An arginine, set on a helix between a tyrosine and another arginine, marks this site on the DUF982 domain-containing protein from Devosia. The sequence shown may be just one domain of that protein, and the binder is a nanobody (VHH).

Target: MGLRNFASPVTLKSNVKSTRTFRVNNAADALDYLERFWRGARTREYRRAYAVCQSAVENLASAEAARGYLVAAAEGAGLLYRRSGHSQHAQ

Starting nanobody: QVQLQESGGGLVQPGGSLRLSCAASGSSFSDVFVGWYRQAPGKQREPVAISFDDLPKFYAEPVKGRFTISRDNAQNKVYLQMNSLKPEDTAVYYCWLNDVDWFHTSWGQGTQVTVSS

This is the structural model for those sequences.
Amino acid sequence: MGLRNFASPVTLKSNVKSTRTFRVNNAADALDYLERFWRGARTREYRRAYAVCQSAVENLASAEAARGYLVAAAEGAGLLYRRSGHSQHAQ
Amino acid sequence: QVQLQESGGGLVQPGGSLRLSCAASGSSFSDVFVGWYRQAPGKQREPVAISFDDLPKFYAEPVKGRFTISRDNAQNKVYLQMNSLKPEDTAVYYCWLNDVDWFHTSWGQGTQVTVSS
Repeated sequence: MGLRNFASPVTLKSNVKSTRTFRVNNAADALDYLERFWRGARTREYRRAYAVCQSAVENLASAEAARGYLVAAAEGAGLLYRRSGHSQHAQ
Repeated sequence: QVQLQESGGGLVQPGGSLRLSCAASGSSFSDVFVGWYRQAPGKQREPVAISFDDLPKFYAEPVKGRFTISRDNAQNKVYLQMNSLKPEDTAVYYCWLNDVDWFHTSWGQGTQVTVSS
């Protein structure tokens, strides 16, 4: 028990040109994505994201720490999905 | 294939110290996720300490400030320094390793730690 969802999900791609996206709601989803759907290089950032996500599944790191490392790895690899649109409700 | 062997367990009085060692053979520790778990009688196995790369070490709340995980890459060893031991630390302690590149988890056979007056 104790697996917390992220405060907001992360939407990711498998490679830079993919139109298919993956919605990641928690650290367990993040591990599944990193293991099965990540098609980028397994950089130092990837390995750190994996470690923090694993630690979050074990309740040793926070869900938000895991999310932060996942986003950093995905952003560095060009796999972070960003809606293009001007509905800037996050403003 | 990584083989893990724990050592350093034993019987110790409350307030005492022990240093657990975990020796790995078959692979180096570079870029591996290593840790210690423990299991007390009648309880589920629980994480104690986890280390990866230059990230801050992750410790379970009951052991923070008392236990320290460290590693010696030249000797392919991971250590758990346990200070200020309490009876509730009594458990079998397991070394654990996850190789991120292969998504493979290896467990040691465990070493008994008993804290009793």

Numbering runs sequentially along each chain, without an antibody scheme. All structures and effects on binding here are computed predictions, not laboratory measurements.

That arginine is target Arg47. With Arg42, Arg44 and Arg48 it forms a positively charged patch, which the nanobody's CDR loops meet with aspartates and hydrophobic side chains. Farther along, target Glu58 and Leu60 meet the framework. Each mutant carries substitutions in the binder and is compared with the current lead, initially the starting nanobody.

## Mutant 1: positions 59 and 101

What follows from p.Tyr59Asp/p.Asp101Trp? In CDR2, Tyr59 only grazes target Leu60. In CDR3, Asp101 forms a salt bridge with target Arg47 and a backbone hydrogen bond with Arg42.

Predicted binding is reduced, and the starting design stays. The mutant cannot be placed reliably. Tryptophan may be too bulky beside the arginines, though the new charge at 59 could also matter.

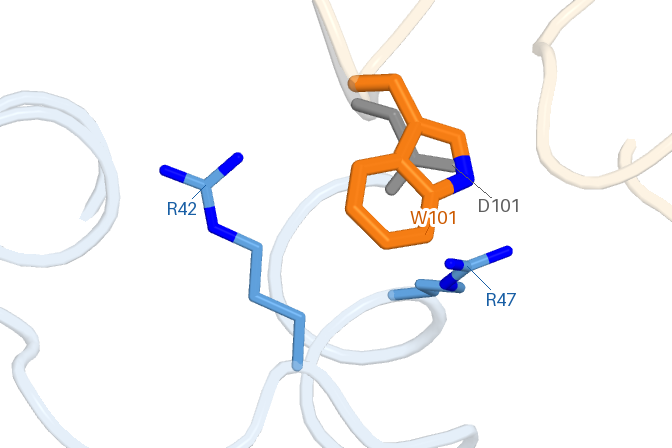
The p.Asp101Trp substitution overlaid on the lead's pose near target Arg42 and Arg47, with the old side chain gray, the new one orange and target residues blue. Only one of the repeated predictions is pictured each time, with dashes for its possible hydrogen bonds; a bond that most other predictions lack is treated as absent in the text.

## Mutant 2: positions 53 and 100

How does p.Asp53Asn/p.Val100Pro fare? Asp53 in CDR2 pairs with target Arg44 and Arg48, while Val100 in CDR3 rests against Arg47 and Tyr50.

The result is a large predicted loss, with no dependable pose. Asparagine removes a complementary charge and proline restricts the backbone, so either could be responsible.

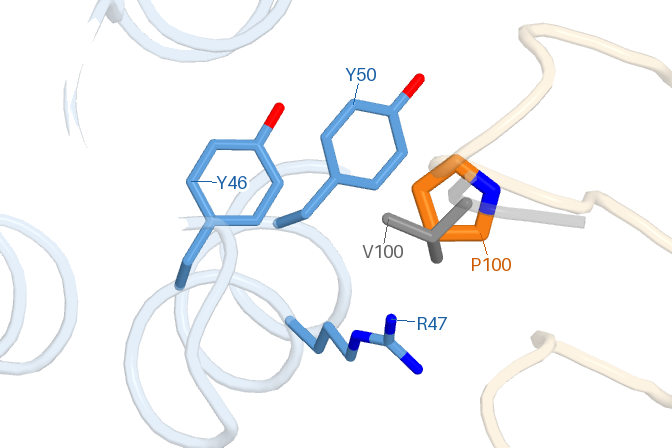
The p.Val100Pro substitution overlaid on the lead's pose, beside target Tyr46, Arg47 and Tyr50.

## Mutant 3: positions 53 and 54

What does p.Asp53Ser/p.Asp54His do? Both CDR2 aspartates form salt bridges with target Arg44 and Arg48.

The calculation strongly disfavors the mutant and leaves its placement uncertain. Neither replacement is acidic, which suggests that these arginines need negative charge opposite them.

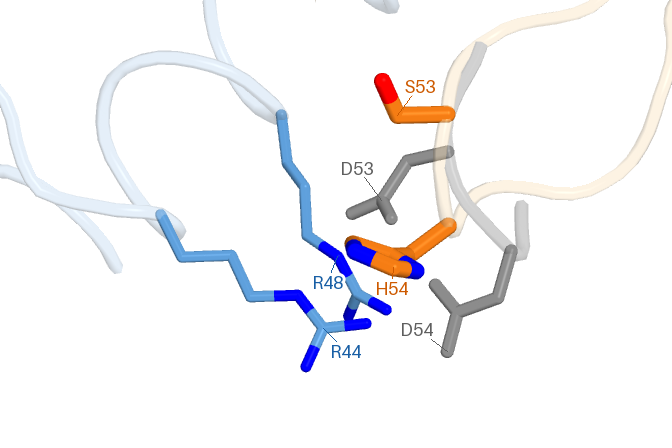
Target Arg44 and Arg48 with p.Asp53Ser/p.Asp54His overlaid on the lead's pose.

## Mutant 4: positions 31 and 52

What is the effect of p.Asp31Gly/p.Phe52Met? Asp31 in CDR1 pairs with target Arg47, and Phe52 in CDR2 lies against Arg47, Arg48 and Ala51.

Predicted binding is sharply reduced, and no trustworthy pose emerges. Target Arg47 is left without both an acidic partner and a flat ring to lie against, and either may matter.

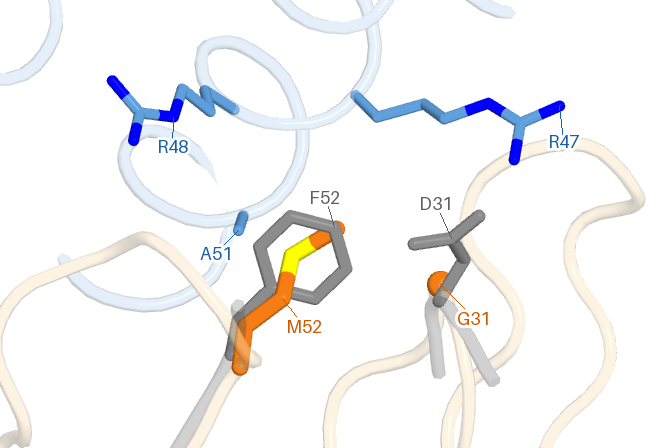
The p.Asp31Gly/p.Phe52Met pair overlaid on the lead's pose at target Arg47, Arg48 and Ala51.

## Mutant 5: positions 33 and 103

How does p.Phe33Met/p.Phe103Pro compare? Phe33 in CDR1 touches target Ala51 and Gln54. Phe103 in CDR3 touches target Glu35, Arg42 and Tyr50.

A large predicted gain makes this the current lead. Met33 keeps the old contacts, Pro103 keeps target Glu35 and Tyr50, and binder Asn98 gains a hydrogen bond to target Gln54. Flexible methionine may fit the helix better, or proline may steady CDR3, but their contributions cannot be separated.

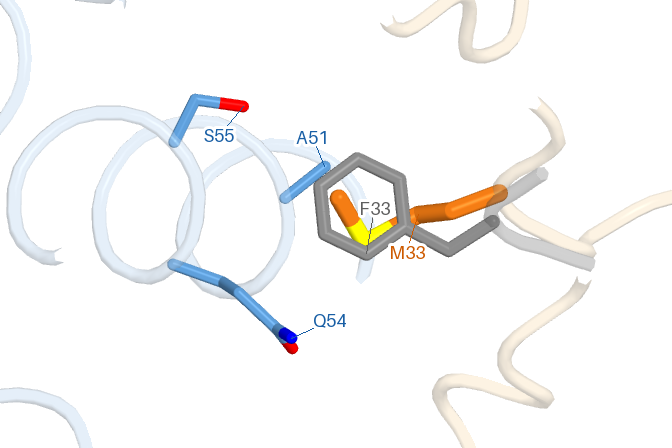
The p.Phe33Met substitution beside target Ala51, Gln54 and Ser55.

## Mutant 6: positions 33 and 55

What happens with p.Met33Phe/p.Leu55Val? Met33 contacts target Ala51 and Gln54, and Leu55 in CDR2 sits against Arg48 and Tyr69.

This pair is predicted to be strongly deleterious, and the binder finds no reliable position. The restored ring may crowd the helix, or the shorter valine may fill its space poorly.

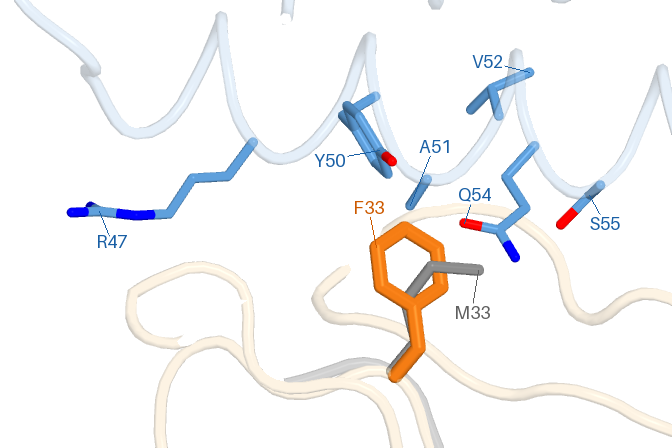
The p.Met33Phe substitution overlaid on the lead's pose, among target Arg47, Tyr50, Ala51 and Gln54.

## Mutant 7: positions 100 and 101

Where does p.Val100Ile/p.Asp101Gly leave the design? Val100 contacts target Arg47 and Tyr50. Asp101 lies against Arg47, forms a salt bridge with it, and hydrogen-bonds through its backbone to Arg42.

Predicted binding is improved, and the mutant becomes the current lead. Ile100 keeps valine's partners and Gly101 keeps the backbone bond, although the salt bridge goes, as does binder Asn98's bond to target Gln54. Extra hydrophobic bulk or a freer backbone may more than compensate.

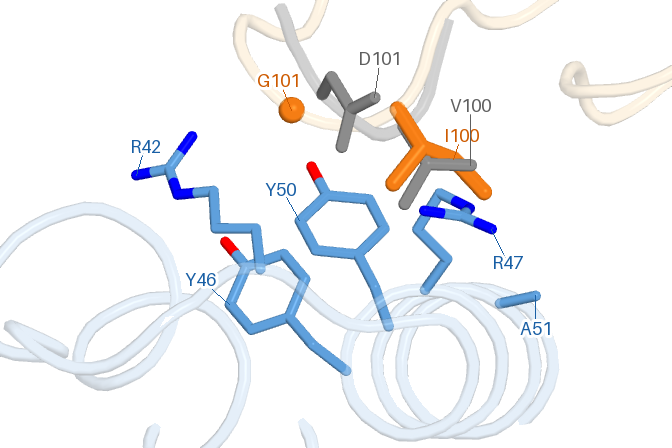
The p.Val100Ile/p.Asp101Gly pair with target Arg42, Tyr46, Arg47, Tyr50 and Ala51.

## Mutant 8: positions 55 and 58

What comes of p.Leu55Val/p.Phe58Tyr? Leu55 touches target Arg48 and Tyr69, while Phe58 in CDR2 nestles among Val52, Ser55, Leu60 and Ala61.

The predicted loss is large. The binder shifts, leaving Val55 with only target Tyr69 and Tyr58 with only Leu60. Binder Asp31 picks up target Arg44 and Arg48, but framework Tyr37 loses target Glu58. The added hydroxyl may fit badly in a largely nonpolar hollow, though valine is also suspect.

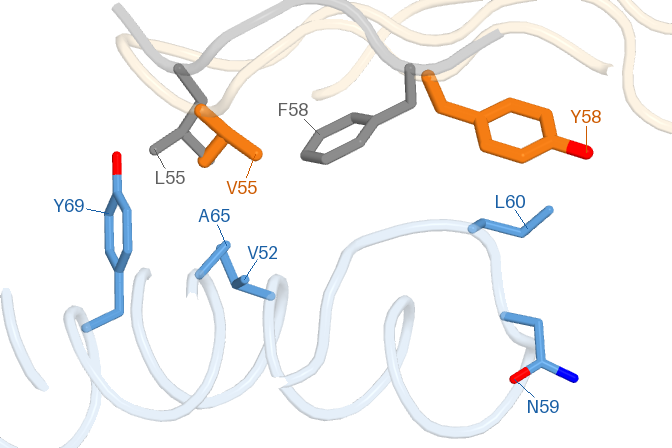
The p.Leu55Val/p.Phe58Tyr pair near target Val52, Leu60 and Tyr69, with the earlier binder overlaid on the mutant's pose.

## Mutant 9: positions 54 and 55

How does the target receive p.Asp54Gly/p.Leu55Val? Asp54 pairs with target Arg44 and Arg48, and Leu55 touches Arg48 and Tyr69.

The mutant is heavily disfavored by the calculation and has no credible pose. Removing a charge and shortening its neighbor plausibly loosens the hold on target Arg48.

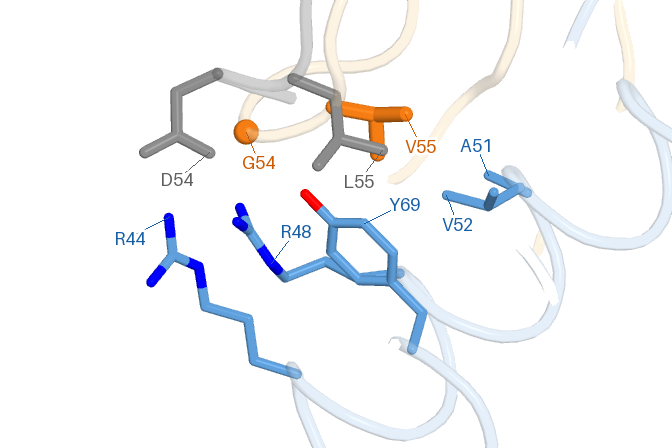
The p.Asp54Gly/p.Leu55Val pair overlaid on the lead's pose near target Arg44, Arg48 and Tyr69.

## Mutant 10: positions 55 and 100

What about p.Leu55Val/p.Ile100Leu? Leu55 meets target Arg48 and Tyr69, and Ile100 meets Arg47 and Tyr50.

Predicted binding is greatly reduced. Both positions keep their partners, Leu100 adds target Ala51, and binder Asn98 regains its bond to target Gln54. However, binder Asp54 loses its bridge to target Arg44, and binder Tyr37 no longer presses against target Glu58. Valine at 55 recurs in poorly faring mutants, which implicates it without isolating it.

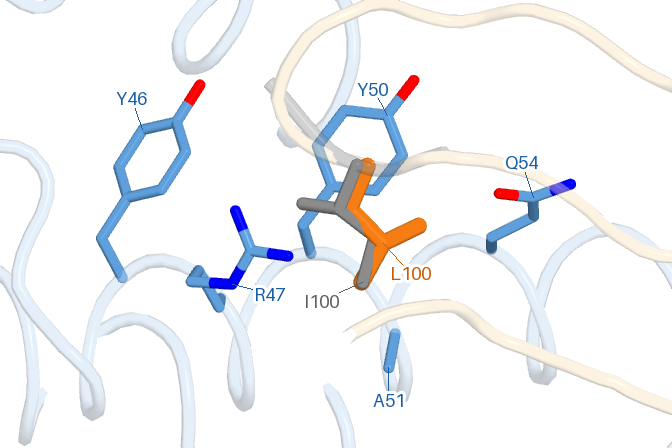
The p.Ile100Leu substitution near target Arg47, Tyr50 and Ala51.

## Mutant 11: positions 52 and 58

What do the hydroxyls of p.Phe52Tyr/p.Phe58Tyr change? Phe52 contacts target Arg47, Arg48 and Ala51, and Phe58 contacts Val52, Ser55, Leu60 and Ala61.

They bring a large predicted loss and an unresolved pose. Tyr58 also appears in mutant 8, so a polar tip in that hollow is a plausible cause.

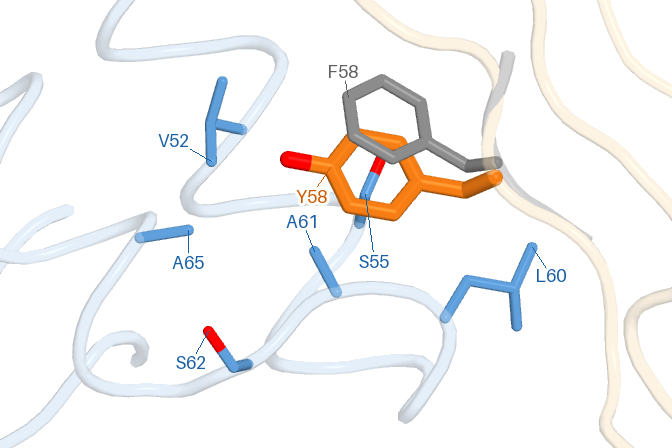
The p.Phe58Tyr substitution overlaid on the lead's pose, near target Val52, Ser55, Leu60 and Ala61.

## Mutant 12: positions 33 and 52

How does p.Met33Leu/p.Phe52Tyr turn out? Met33 lies against target Ala51 and Gln54, and Phe52 against Arg47, Arg48 and Ala51.

The pair is predicted to be roughly neutral, so the current lead stays. Both positions retain their contacts, Tyr52 adds a hydrogen bond to target Arg47, and binder Asp31 gains a salt bridge there. Tyr52 thus appears tolerated, pointing to Tyr58 as the problem in mutant 11.

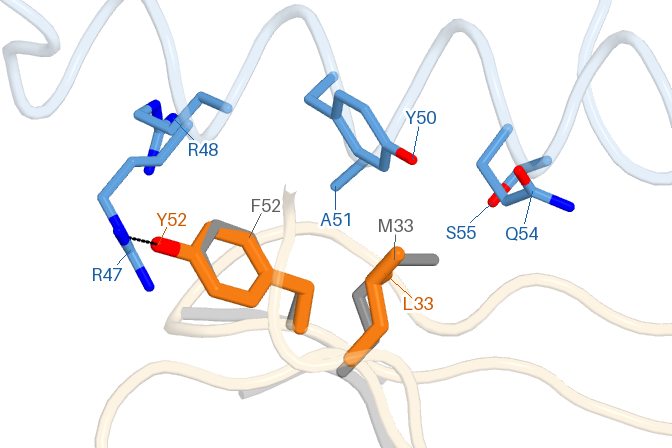
The p.Met33Leu/p.Phe52Tyr pair with target Arg47, Arg48, Ala51 and Gln54.

## Mutant 13: positions 54 and 101

What if an aspartate changes loops, as in p.Asp54Gly/p.Gly101Asp? Asp54 bridges to target Arg44 and Arg48, while the Gly101 backbone bonds to Arg42.

The exchange is predicted to be highly deleterious. The pose moves, Gly54 has no stable contact, and Asp101 pairs with target Arg44 as binder Asp53 loses that partner. Net charge is the same, so its placement appears to matter.

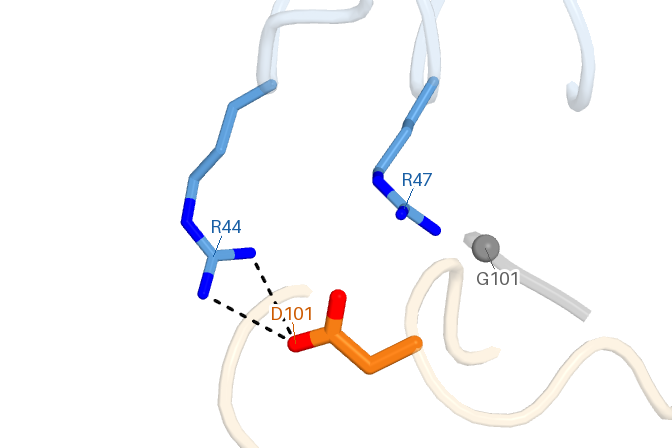
The p.Gly101Asp substitution near target Arg44 and Arg47, with the earlier binder overlaid on the mutant's pose.

## Mutant 14: positions 52 and 103

What results from p.Phe52Leu/p.Pro103Ala? Phe52 touches target Arg47, Arg48 and Ala51, and Pro103 now touches just Tyr50.

Predicted binding is much reduced. Leu52 loses target Arg48, Ala103 makes no lasting contact, and binder Asp53 loses its salt bridges. The ring at 52 may help position the arginines, although losing proline could contribute too.

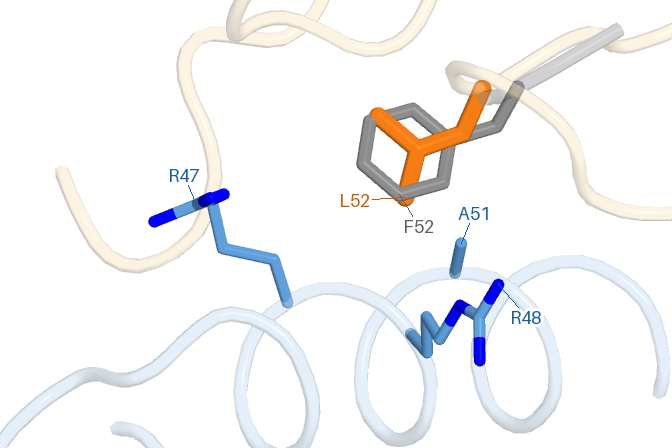
The p.Phe52Leu substitution beside target Arg47, Arg48 and Ala51.

## Mutant 15: positions 53 and 55

How does p.Asp53Thr/p.Leu55Glu perform? Asp53 pairs with target Arg44 and Arg48, and Leu55 rests on Arg48 and Tyr69.

The calculation strongly disfavors it. Thr53 only brushes target Arg44, Glu55 only brushes Arg48, and binder Asp54 loses its bridges too. New contacts from binder Asp31 and Pro56 do not compensate. An acid at 55 seems a poor stand-in for one at 53, perhaps because it also costs hydrophobic contact.

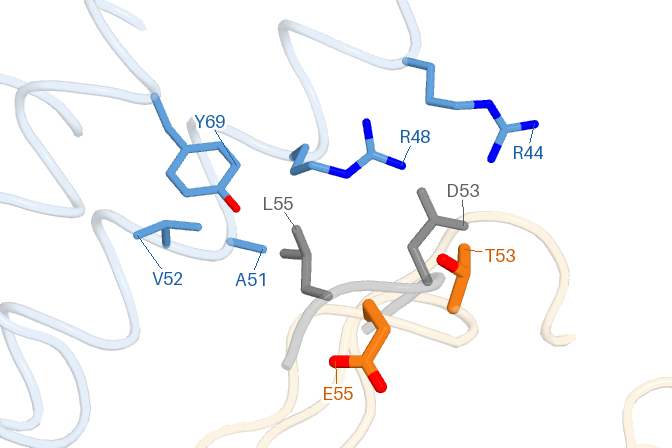
The p.Asp53Thr/p.Leu55Glu pair near target Arg44, Arg48 and Tyr69.

## Mutant 16: positions 58 and 103

What does p.Phe58Thr/p.Pro103Tyr bring? Phe58 sits among target Val52, Ser55, Leu60 and Ala61, while Pro103 touches Tyr50.

It brings a large predicted loss. Tyr103 contacts target Glu35 and Tyr50 and hydrogen-bonds to Arg42 and Tyr46, but Thr58 keeps only Leu60. Emptying the hollow, losing proline's rigidity, or both may outweigh the new bonds.

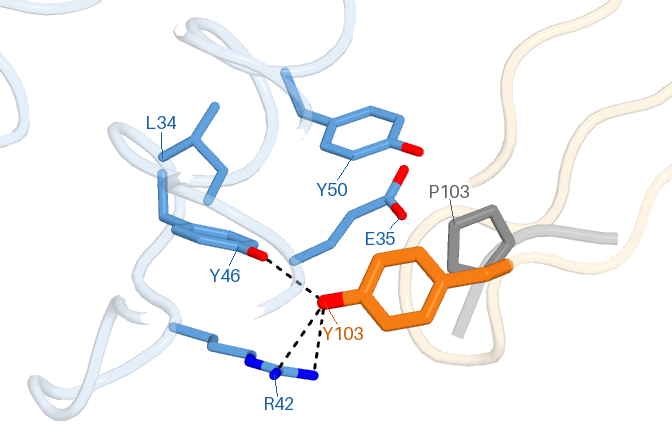
The p.Pro103Tyr substitution among target Glu35, Arg42, Tyr46 and Tyr50.

## Mutant 17: positions 50 and 53

What is the outcome of p.Ile50Leu/p.Asp53Glu? In CDR2, Ile50 touches target Leu60, and Asp53 pairs with Arg44 and Arg48.

Predicted binding is essentially unchanged, and the current lead is kept. Leu50 adds contact with target Ser55, and Glu53 preserves the salt bridges. At 53, charge seems more important than exact length.

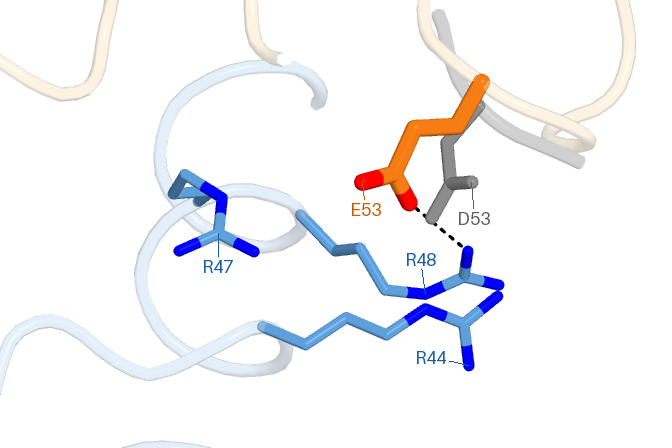
The p.Asp53Glu substitution with target Arg44, Arg47 and Arg48.

## Mutant 18: positions 55 and 59

How does p.Leu55Ile/p.Tyr59Ser compare? Leu55 contacts target Arg48 and Tyr69, and Tyr59 skims Leu60.

The pair is predicted to be markedly deleterious. The contacts persist and so do not explain the result. Isoleucine, like valine, branches close to the backbone and may suit this loop poorly, or Tyr59 may support the binder's own structure.

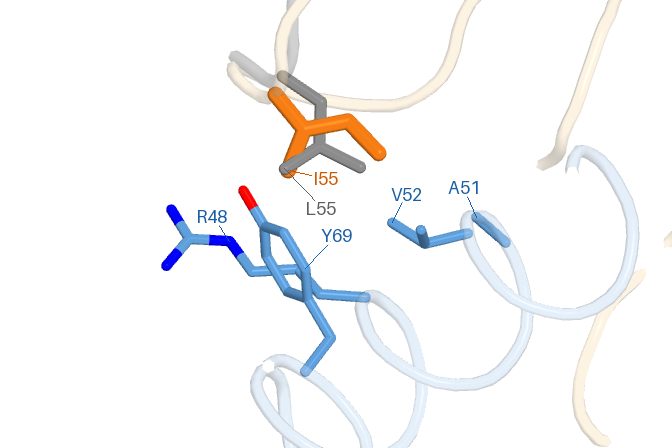
The p.Leu55Ile substitution near target Arg48, Ala51, Val52 and Tyr69.

## Mutant 19: positions 52 and 98

What follows from p.Phe52Tyr/p.Asn98Lys? Phe52 lies against target Arg47, Arg48 and Ala51. Asn98 in CDR3 makes only glancing contact with target Tyr50 and Gln54.

The pair is predicted to be beneficial and becomes the current lead. Tyr52 keeps its contacts and hydrogen-bonds to target Arg47, while Lys98 lies along Tyr50 and Gln54 and bonds to Tyr50. Binder Asp31 gains a bridge to target Arg47 and the backbone of binder Trp102 bonds to target Tyr50, though binder Asp53 loses target Arg48. Lysine's reach may be the main benefit, since Tyr52 gave no gain alongside Leu33, but neither substitution is tested alone.

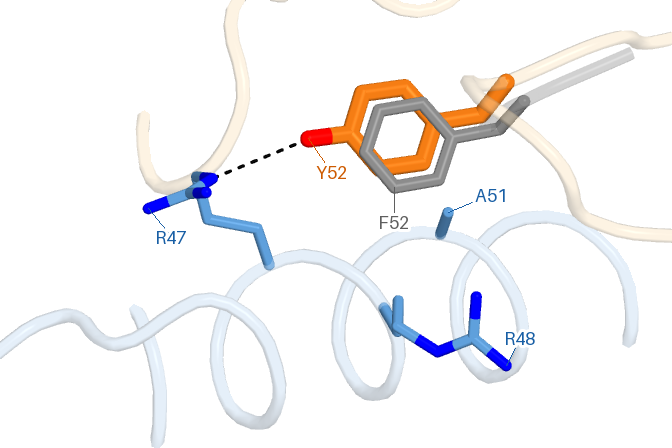
The p.Phe52Tyr substitution beside target Arg47, Arg48 and Ala51.

## What the target wants

Mutant 19 is the best design overall, with a confidently modelled interface and a large predicted gain over the start. It carries p.Phe33Met/p.Phe52Tyr/p.Asn98Lys/p.Val100Ile/p.Asp101Gly/p.Phe103Pro.

Final nanobody: QVQLQESGGGLVQPGGSLRLSCAASGSSFSDVMVGWYRQAPGKQREPVAISYDDLPKFYAEPVKGRFTISRDNAQNKVYLQMNSLKPEDTAVYYCWLKDIGWPHTSWGQGTQVTVSS

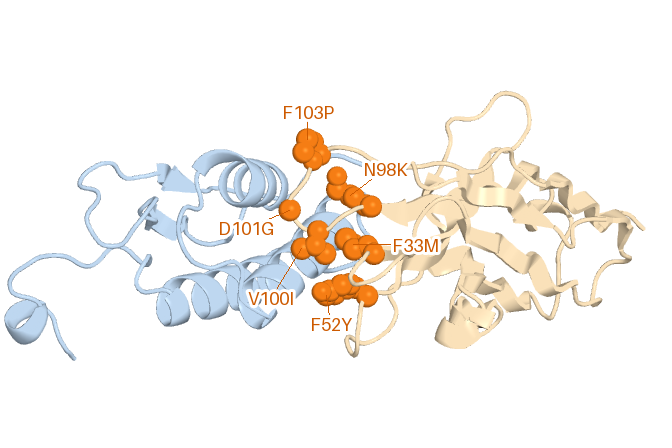
The whole final complex, with the target pale blue, the binder pale orange and side chains that differ from the start as orange spheres.

Because substitutions come in pairs, preferences at single positions are inferences. The predictions favor acids at binder positions 53 and 54 facing target Arg44 and Arg48, with glutamate tolerated at 53. They also favor an aromatic ring at 52 against target Arg47 and Arg48, with binder Asp31 nearby. Binder Leu55 suits target Arg48 and Tyr69, and binder Phe58 suits the hollow formed by target Val52, Ser55, Leu60 and Ala61. Binder Tyr37, Pro47 and Ile50 cover target Glu58 and Leu60.

Around target Tyr50, Ala51 and Gln54, the calculation favors methionine or leucine at binder position 33, lysine at 98 and isoleucine at 100, with Gly101 and Pro103 completing CDR3. It disfavors mutants that remove a CDR2 acid, replace Leu55 even conservatively, lose the ring at 52, or make position 58 smaller or more polar.